The surface this binder covered was mostly helical: a patch of alanine, tyrosine and leucine, with glutamates at one edge and a partly hydrophobic pocket toward the other. It belonged to an ATP-cone domain-containing protein from Katanobacteria.

Target sequence: MIIVKRKGHTEEYNPQKLYASVYAACLSAGESEEKAEEAAEAVTGQLTPWIREQEEVSSGAIARQAMAALTKRSPKAAFLYENHRDLS

The starting minibinder, 69 residues long: SFIRRFFRTGREFGLSTPEFIKYFKIALKDLKAVEKELGKRSKRGLKEFKEIIKIVKNDPSLAEYFEPY

Here is the predicted structure of the unmutated complex.
């Protein structure tokens, strides 16, 4: 069980939450649902082993790693991922 | 998949992803508060959105998917 630290509280790591964040960013960048699924699967698959090696990790650290990985695939989606976080 | 269904529904309203998630969070507490505005944007979208809200109320863990890291 991996603990994700957020502003003022903690929660268990949920790979579906990371997947949905990447998927949404790719769709916002204009990518097809199929491409968004590919990117979400790839980023989640890359980051999950790294996250599971941590005793705990901040949501900001996850987001930075997700944006870095997504930049390699889609710079526009990575930019929109950051903007989606800023608007929340 | 539920994630695909969720975001397809948001597109029916012509909302940005953050805007749709905001409506979704409000609707989980009080669907009536957003029903009129969403229905104006799309009656078909509102019908689907109500089904999504029902599904999430029966499985609240699904709502956590849309709290981004």
């Amino acid at each position: 069980m991996i603990i994700v630290k957020r502003k003022g509280h903690t929660e268990e790591y949920n790979p579906q939450k990371l997947y949905a964040s990447v998927y949404a960013a790719c769709l916002s960048a204009g990518e097809s649902e199929e491409k968004a699924e590919e990117a979400a699967e790839a980023v989640t698959g890359q980051l999950t082993p790294w996250i599971r090696e941590q005793e705990e990790v901040s949501s900001g650290a996850i987001a930075r790693q997700a944006m870095a990985a997504l930049t390699k695939r889609s710079p526009k989606a990575a930019f929109l991922y950051e903007n989606h976080r800023d608007l929340s | 998949s539920f994630i695909r269904r969720f975001f397809r529904t948001g597109r029916e309203f012509g909302l940005s992803t953050p805007e749709f998630i905001k409506y979704f969070k409000i609707a989980l507490k009080d669907l009536k508060a957003v029903e009129k505005e969403l229905g104006k944007r799309s009656k078909r979208g509102l019908k689907e959105f109500k089904e999504i809200i029902k599904i999430v109320k029966n499985d609240p863990s699904l709502a956590e998917y849309f709290e981004p890291y």

All structures and binding effects here were predicted by computation, not measured in a lab. In the starting model, the binder's first helix laid Ile3 and Phe7 on the patch, its second helix met the target's C-terminal end, and its tail placed Tyr69 in the pocket.

The first step changed the binder's Glu67 to Phe and Tyr69 to Arg. The predicted verdict was a loss. Position 67 kept its backbone hydrogen bond to target Lys17, but Arg69 gave up the tyrosine's contacts with target Tyr13, Leu18, Ser59 and Ile62 and turned toward Arg6 and Ser88. The pocket probably suited a ring better than a charged chain.

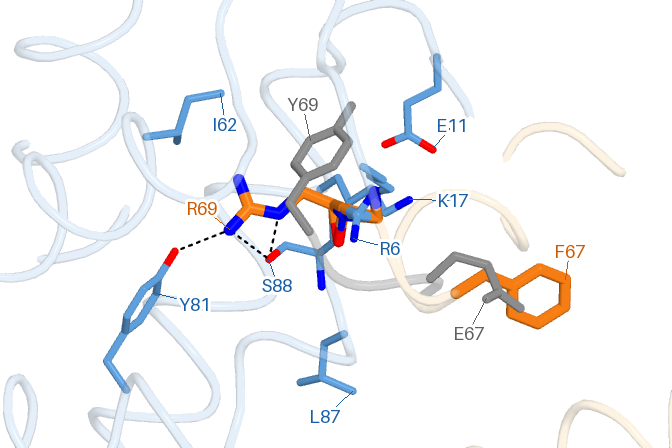
Glu67 to Phe and Tyr69 to Arg near target Arg6, Lys17 and Ser88, with old side chains gray (overlaid on the new pose), new ones orange and target residues blue. Here and below, any dashes link polar atoms that lie close in one sampled model; the text goes by what most predictions agree on, which may be fewer bonds.

The variant with Arg4 to Phe and Phe7 to Val showed greatly reduced predicted binding, and could not be placed reliably. Arg4 had formed salt bridges with target Glu33 and Glu37, which phenylalanine cannot do. Phe7 had covered target Tyr23, Ala24 and Leu27, perhaps too wide a span for valine.

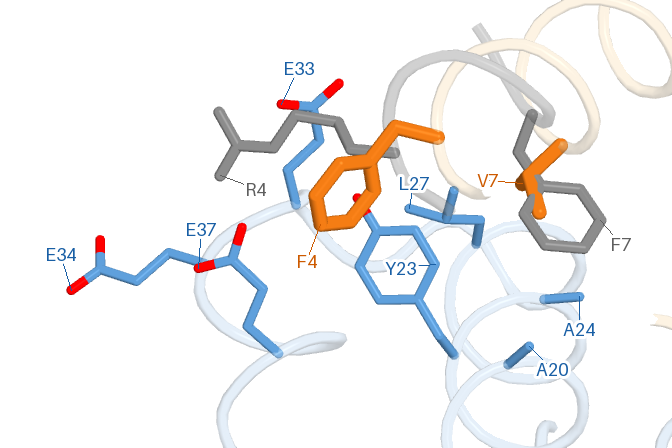
Arg4 to Phe and Phe7 to Val, with target Tyr23, Leu27, Glu33 and Glu37.

Next came Glu67 to Ser and Pro68 to Ser, which sharply worsened modelled binding and left the binder's position uncertain. The old contacts explained little: Glu67 had bonded through its backbone, and Pro68 had only grazed target Lys17 and Ser21. Proline's stiffness may have helped shape the tail.

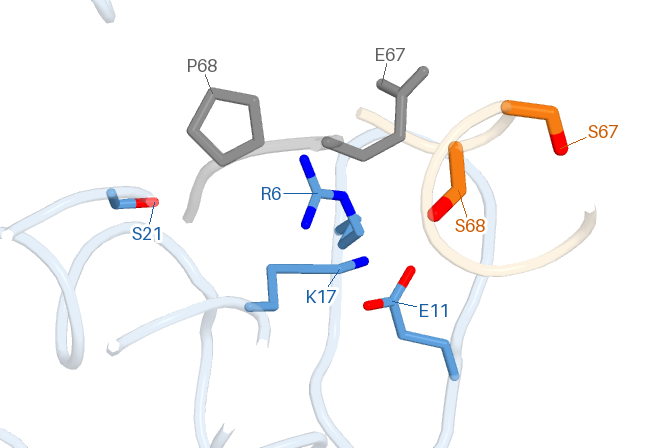
Glu67 to Ser and Pro68 to Ser, overlaid on the earlier pose near target Lys17 and Ser21.

Taken together, Tyr65 to Trp and Glu67 to Lys appeared to favor binding in the prediction, and both entered the working design. As before, position 65 rested on target Gln16 and the backbone at 67 bonded to target Lys17. A broader ring might cover glutamine better, but the contacts did not reveal which change helped.

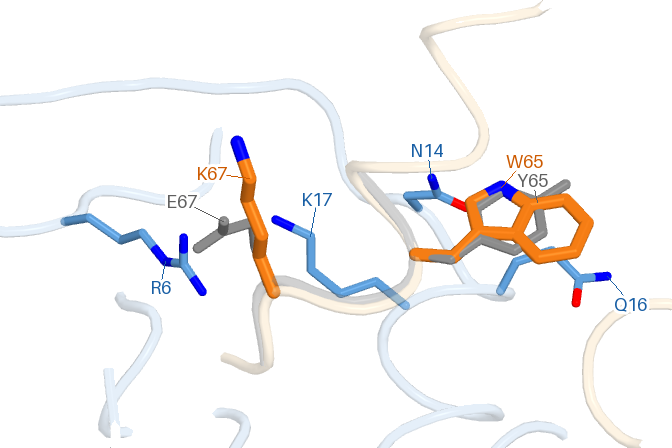
Tyr65 to Trp and Glu67 to Lys beside target Gln16 and Lys17.

With Ile3 to Phe, Ile21 to Leu and Tyr69 to Ser, the modelled complex weakened greatly, and no dependable arrangement emerged. Ile3 had sat on target Tyr19, Ala20 and Tyr23, while Ile21 had made no lasting contact. Serine was probably too short to replace Tyr69, which had both filled the pocket and hydrogen-bonded to the backbone of target Asn14.

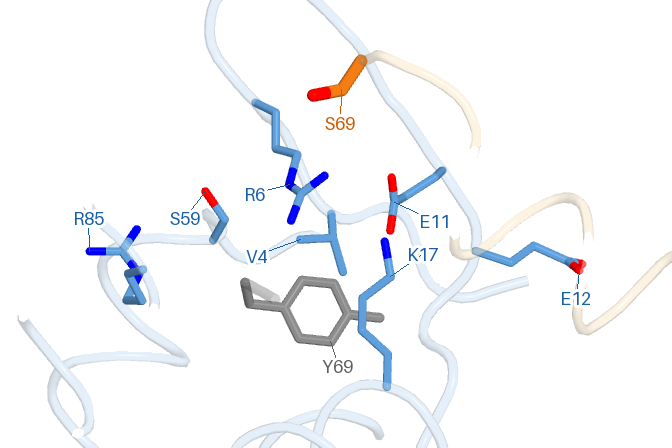
Tyr69 to Ser, overlaid on the earlier pose near target Val4, Lys17 and Ser59.

For Ser1 to Asn and Ile3 to Phe, the predicted outcome was a large loss of affinity. Position 1, previously free, now brushed target Tyr19 and Glu37. Phe3 retained target Tyr19 and Ala20 but lost Tyr23, suggesting that a bigger hydrophobic side chain was not a closer fit.

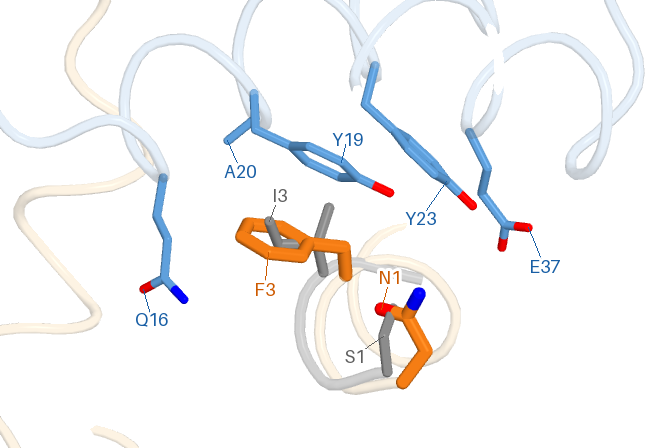
Ser1 to Asn and Ile3 to Phe, with target Tyr19, Ala20, Tyr23 and Glu37.

The next step combined Lys25 to Arg, Glu64 to Asp and Trp65 to Asp. The computed verdict was a heavy loss. Position 25 stayed off the interface. Asp64 gained a salt bridge to target Lys17 but sat near the like-charged target Glu11. Asp65 traded packing on target Gln16 for a hydrogen bond to Asn14, and binder Lys67 lost its backbone bond. The new polar contacts apparently could not compensate.

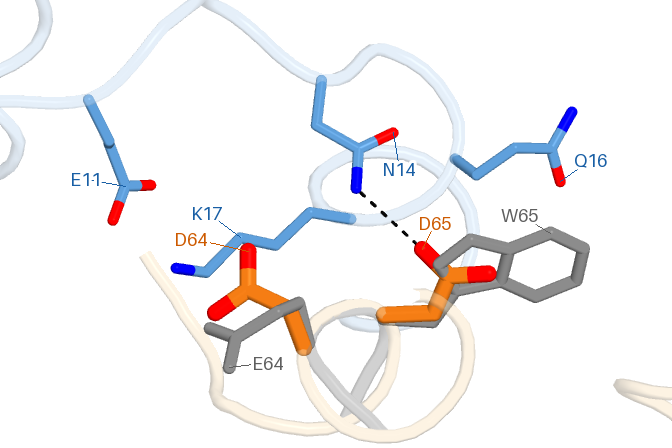
Glu64 to Asp and Trp65 to Asp among target Glu11, Asn14, Gln16 and Lys17.

A binder carrying Glu12 to Ile, Leu62 to Ile and Trp65 to Tyr showed much weaker predicted binding. The contacts did not explain it: positions 12 and 62 never steadily touched the target, and Tyr65 lay against target Gln16 as tryptophan had.

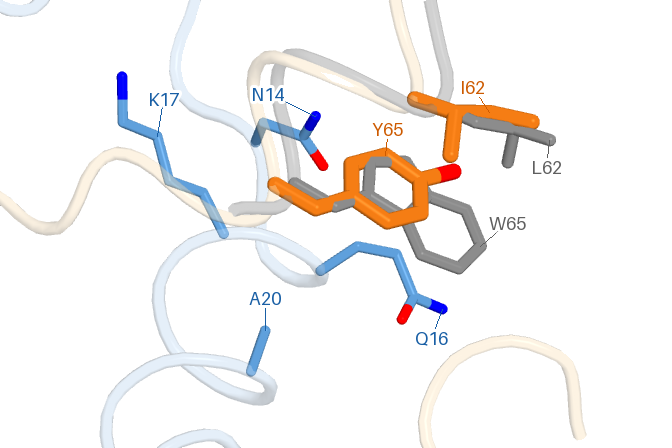
Leu62 to Ile and Trp65 to Tyr, with target Gln16, Lys17 and Ala20.

Then came Arg8 to Phe and Glu64 to Thr, which made expected binding far worse, with no trustworthy placement. Glu64 had only skimmed target Lys17, whereas Arg8 had lain against target Glu33 in a salt bridge. Losing that charge pair was a plausible cause.

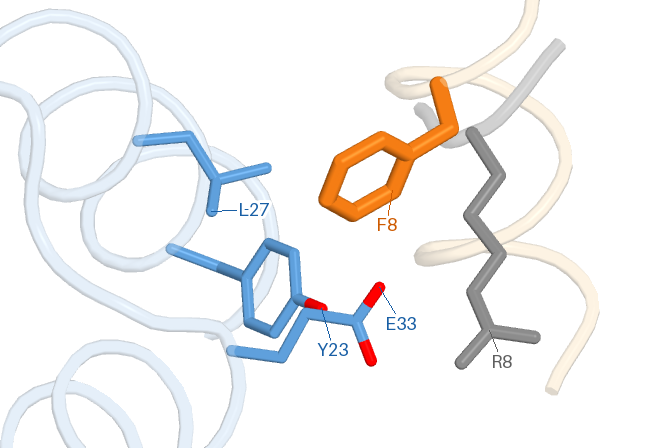
Arg8 to Phe near target Tyr23, Leu27 and Glu33.

As a group, Arg4 to Tyr, Phe7 to Asp and Lys67 to Ala appeared to strongly disfavor binding, and the model settled on no clear complex. The changes removed a positive partner for target Glu33 and Glu37 and put a carboxylate where a ring had met target Tyr23 and Leu27. Both were likely costly.

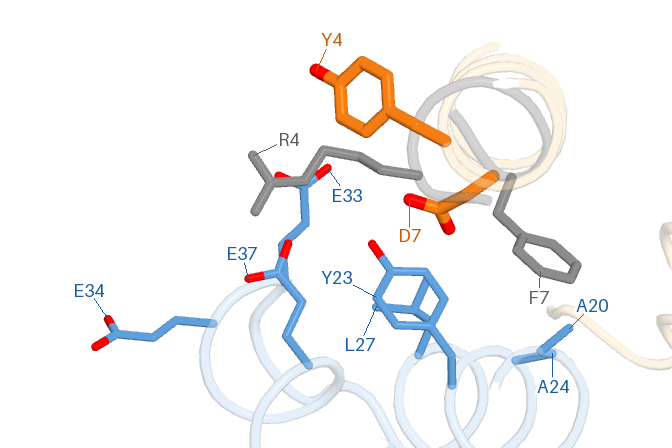
Arg4 to Tyr and Phe7 to Asp, with target Tyr23, Leu27, Glu33 and Glu37.

After Phe7 to Leu and Thr17 to Gln, the predicted complex became far weaker and its geometry uncertain. Binder Thr17 had only lightly met target Ala24, Ser28 and His84. Leucine kept position 7 hydrophobic, so the patch may have needed the full ring, or glutamine may have been too bulky nearby.

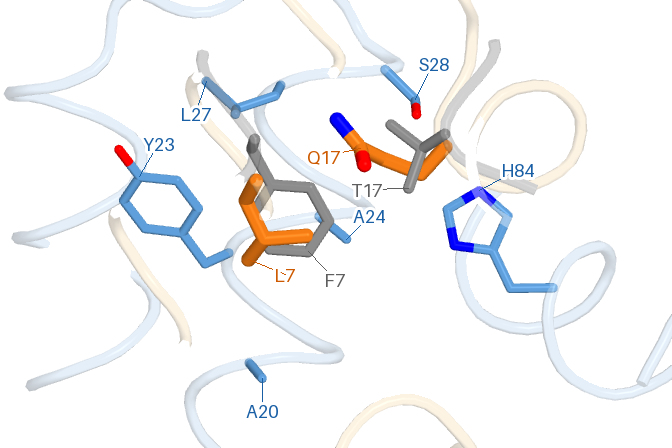
Phe7 to Leu and Thr17 to Gln beside target Tyr23, Ala24, Ser28 and His84.

For Ile3 to Val and Arg11 to His, the prediction was a steep fall in affinity. Val3 touched the same target residues as isoleucine, but His11 lost the arginine's salt bridge to target Glu33. Histidine, shorter and mostly neutral, seemed the likelier cause, though valine could have packed less snugly.

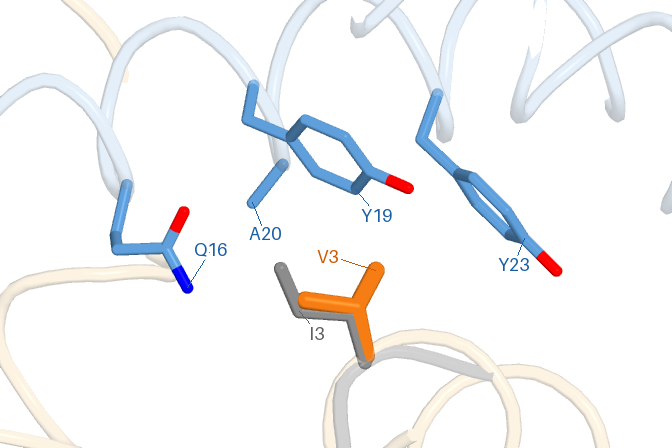
Ile3 to Val against target Tyr19, Ala20 and Tyr23.

Another step paired Pro18 to Ser with Tyr69 to Asp. The predicted verdict was a large loss. Ser18 let go of target Leu87, and Asp69 kept none of the tyrosine's pocket contacts. The binder shifted, taking its Phe66 off target Ala20, as though the replaced rings had held it in register.

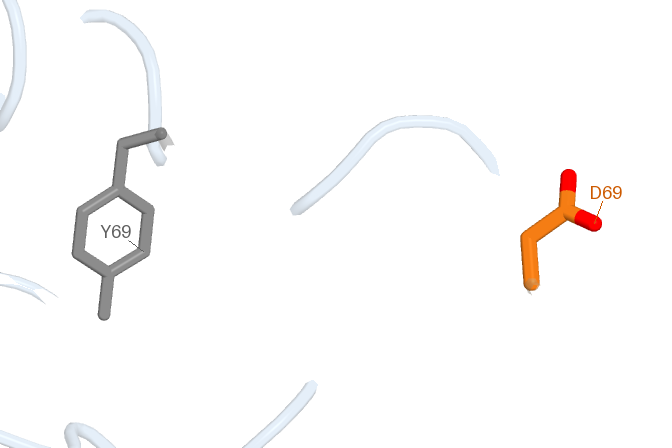
Tyr69 to Asp, with the old binder overlaid on the new pose and no target residue near enough to draw.

The Arg11 to Lys and Tyr69 to Glu variant showed sharply reduced binding in the model. Lysine kept the charge but scarcely reached target Glu33. Glu69 left the pocket for glancing contacts with target Arg6, His9 and Asp86, and the binder moved again, consistent with a pocket unsuited to acids.

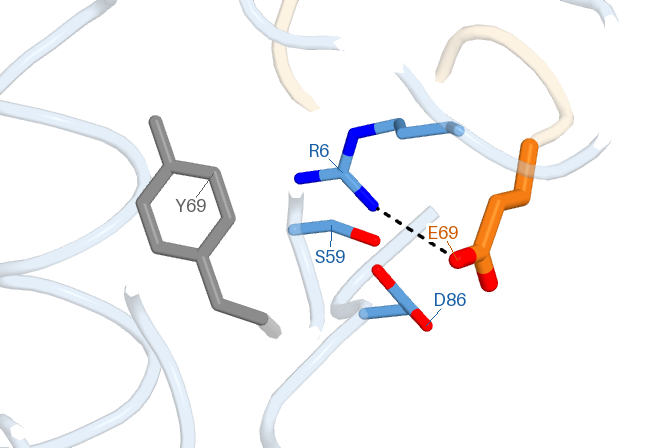
Tyr69 to Glu near target Arg6, Ser59 and Asp86, with the old binder overlaid on the new pose.

Next were Trp65 to Glu and Tyr69 to Trp, which greatly worsened computed binding and gave no reliable structure of the complex. Glutamate removed the ring that had covered target Gln16. Tryptophan kept position 69 aromatic, but was perhaps too large, and lacked the hydroxyl that presumably bonded to target Asn14.

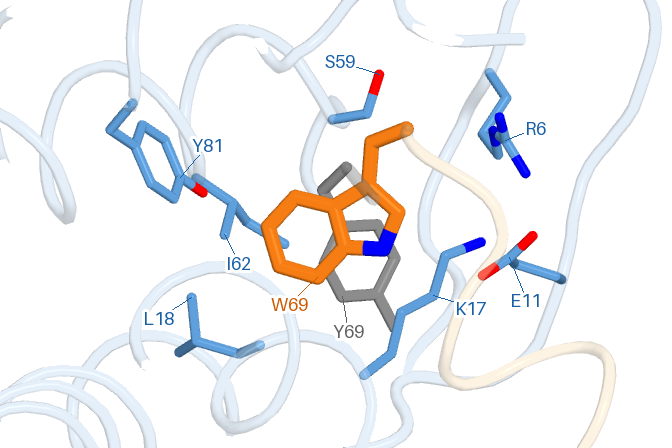
Tyr69 to Trp among target Lys17, Leu18, Ser59 and Ile62.

Together, Ile3 to Ala and Pro18 to Val appeared to disfavor binding in the prediction. Val18 still met target Leu87, but the small Ala3 lost target Ala20. Contacts also rearranged farther off, where binder Trp65 left target Gln16 and replaced binder Phe66 on Ala20.

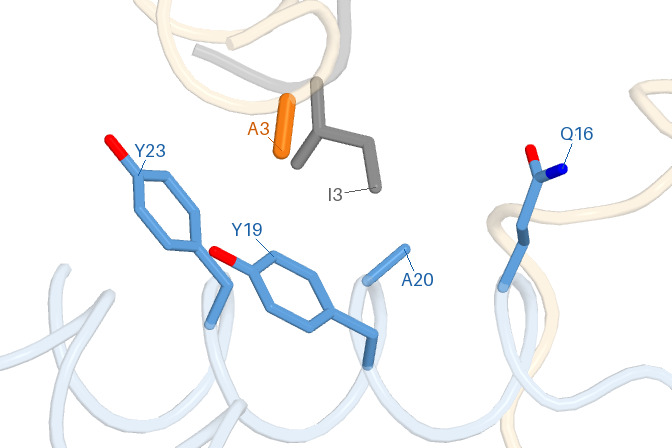
Ile3 to Ala beside target Tyr19, Ala20 and Tyr23.

With Thr17 to Pro and Lys47 to Arg, the modelled complex strengthened, and both changes joined the working design. Pro17 settled against target Ala24, which threonine had only brushed, while position 47 stayed clear of the target. Proline's compact nonpolar ring plausibly suited the alanine, though it was never tested alone.

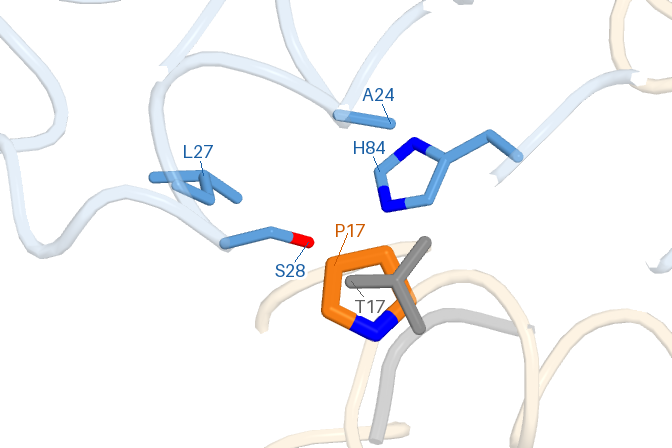
Thr17 to Pro, with target Ala24, Leu27, Ser28 and His84.

For Lys57 to Arg, Asn58 to Lys and Glu64 to Gln, the predicted outcome was a gain of affinity, and all were kept. Positions 57 and 58 made no lasting contact before or after. Glu64 had by now come close to target Glu11, and neutral Gln64, lightly touching target Lys17, may have relieved that repulsion.

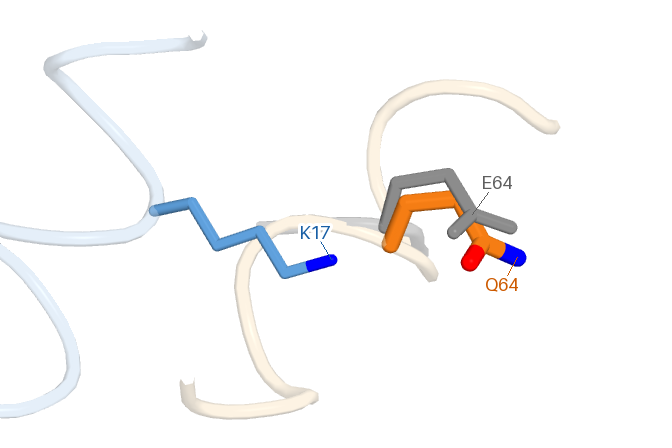
Glu64 to Gln near target Lys17.

That design was the best overall, predicted to bind far better than the start. It carried Thr17 to Pro, Lys47 to Arg, Lys57 to Arg, Asn58 to Lys, Glu64 to Gln, Tyr65 to Trp and Glu67 to Lys.

Final sequence: SFIRRFFRTGREFGLSPPEFIKYFKIALKDLKAVEKELGKRSKRGLREFKEIIKIVRKDPSLAQWFKPY

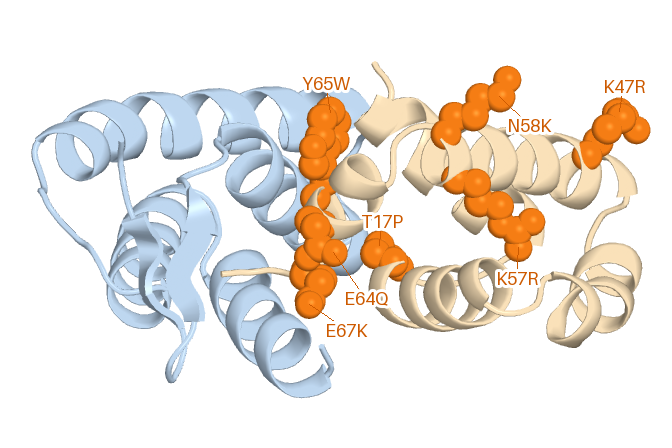
The whole final complex, with the target pale blue, the binder pale orange and side chains that differ from the start as orange spheres.

Every step bundled changes, so the preferences at single positions remained inferences. The predictions favored a binder with Ile3 and Phe7 fitted to the patch from target Tyr19 to Leu27, and arginines at 4, 8 and 11 facing target Glu33 and Glu37. They favored compact prolines at 17 and 18 against target Ala24, His84 and Leu87, and aromatic Trp65 and Phe66 over target Gln16 and Ala20. Near the binder's end, they favored a neutral residue at 64, a backbone bond from 67 to target Lys17, proline at 68, and Tyr69 filling the pocket while bonding to target Asn14.

The designs they disfavored resized position 3, lost the ring at 7, replaced those arginines, put an acid at 65 or exchanged Tyr69, even for another aromatic. The predicted gains came with those anchors intact and the residues around them adjusted.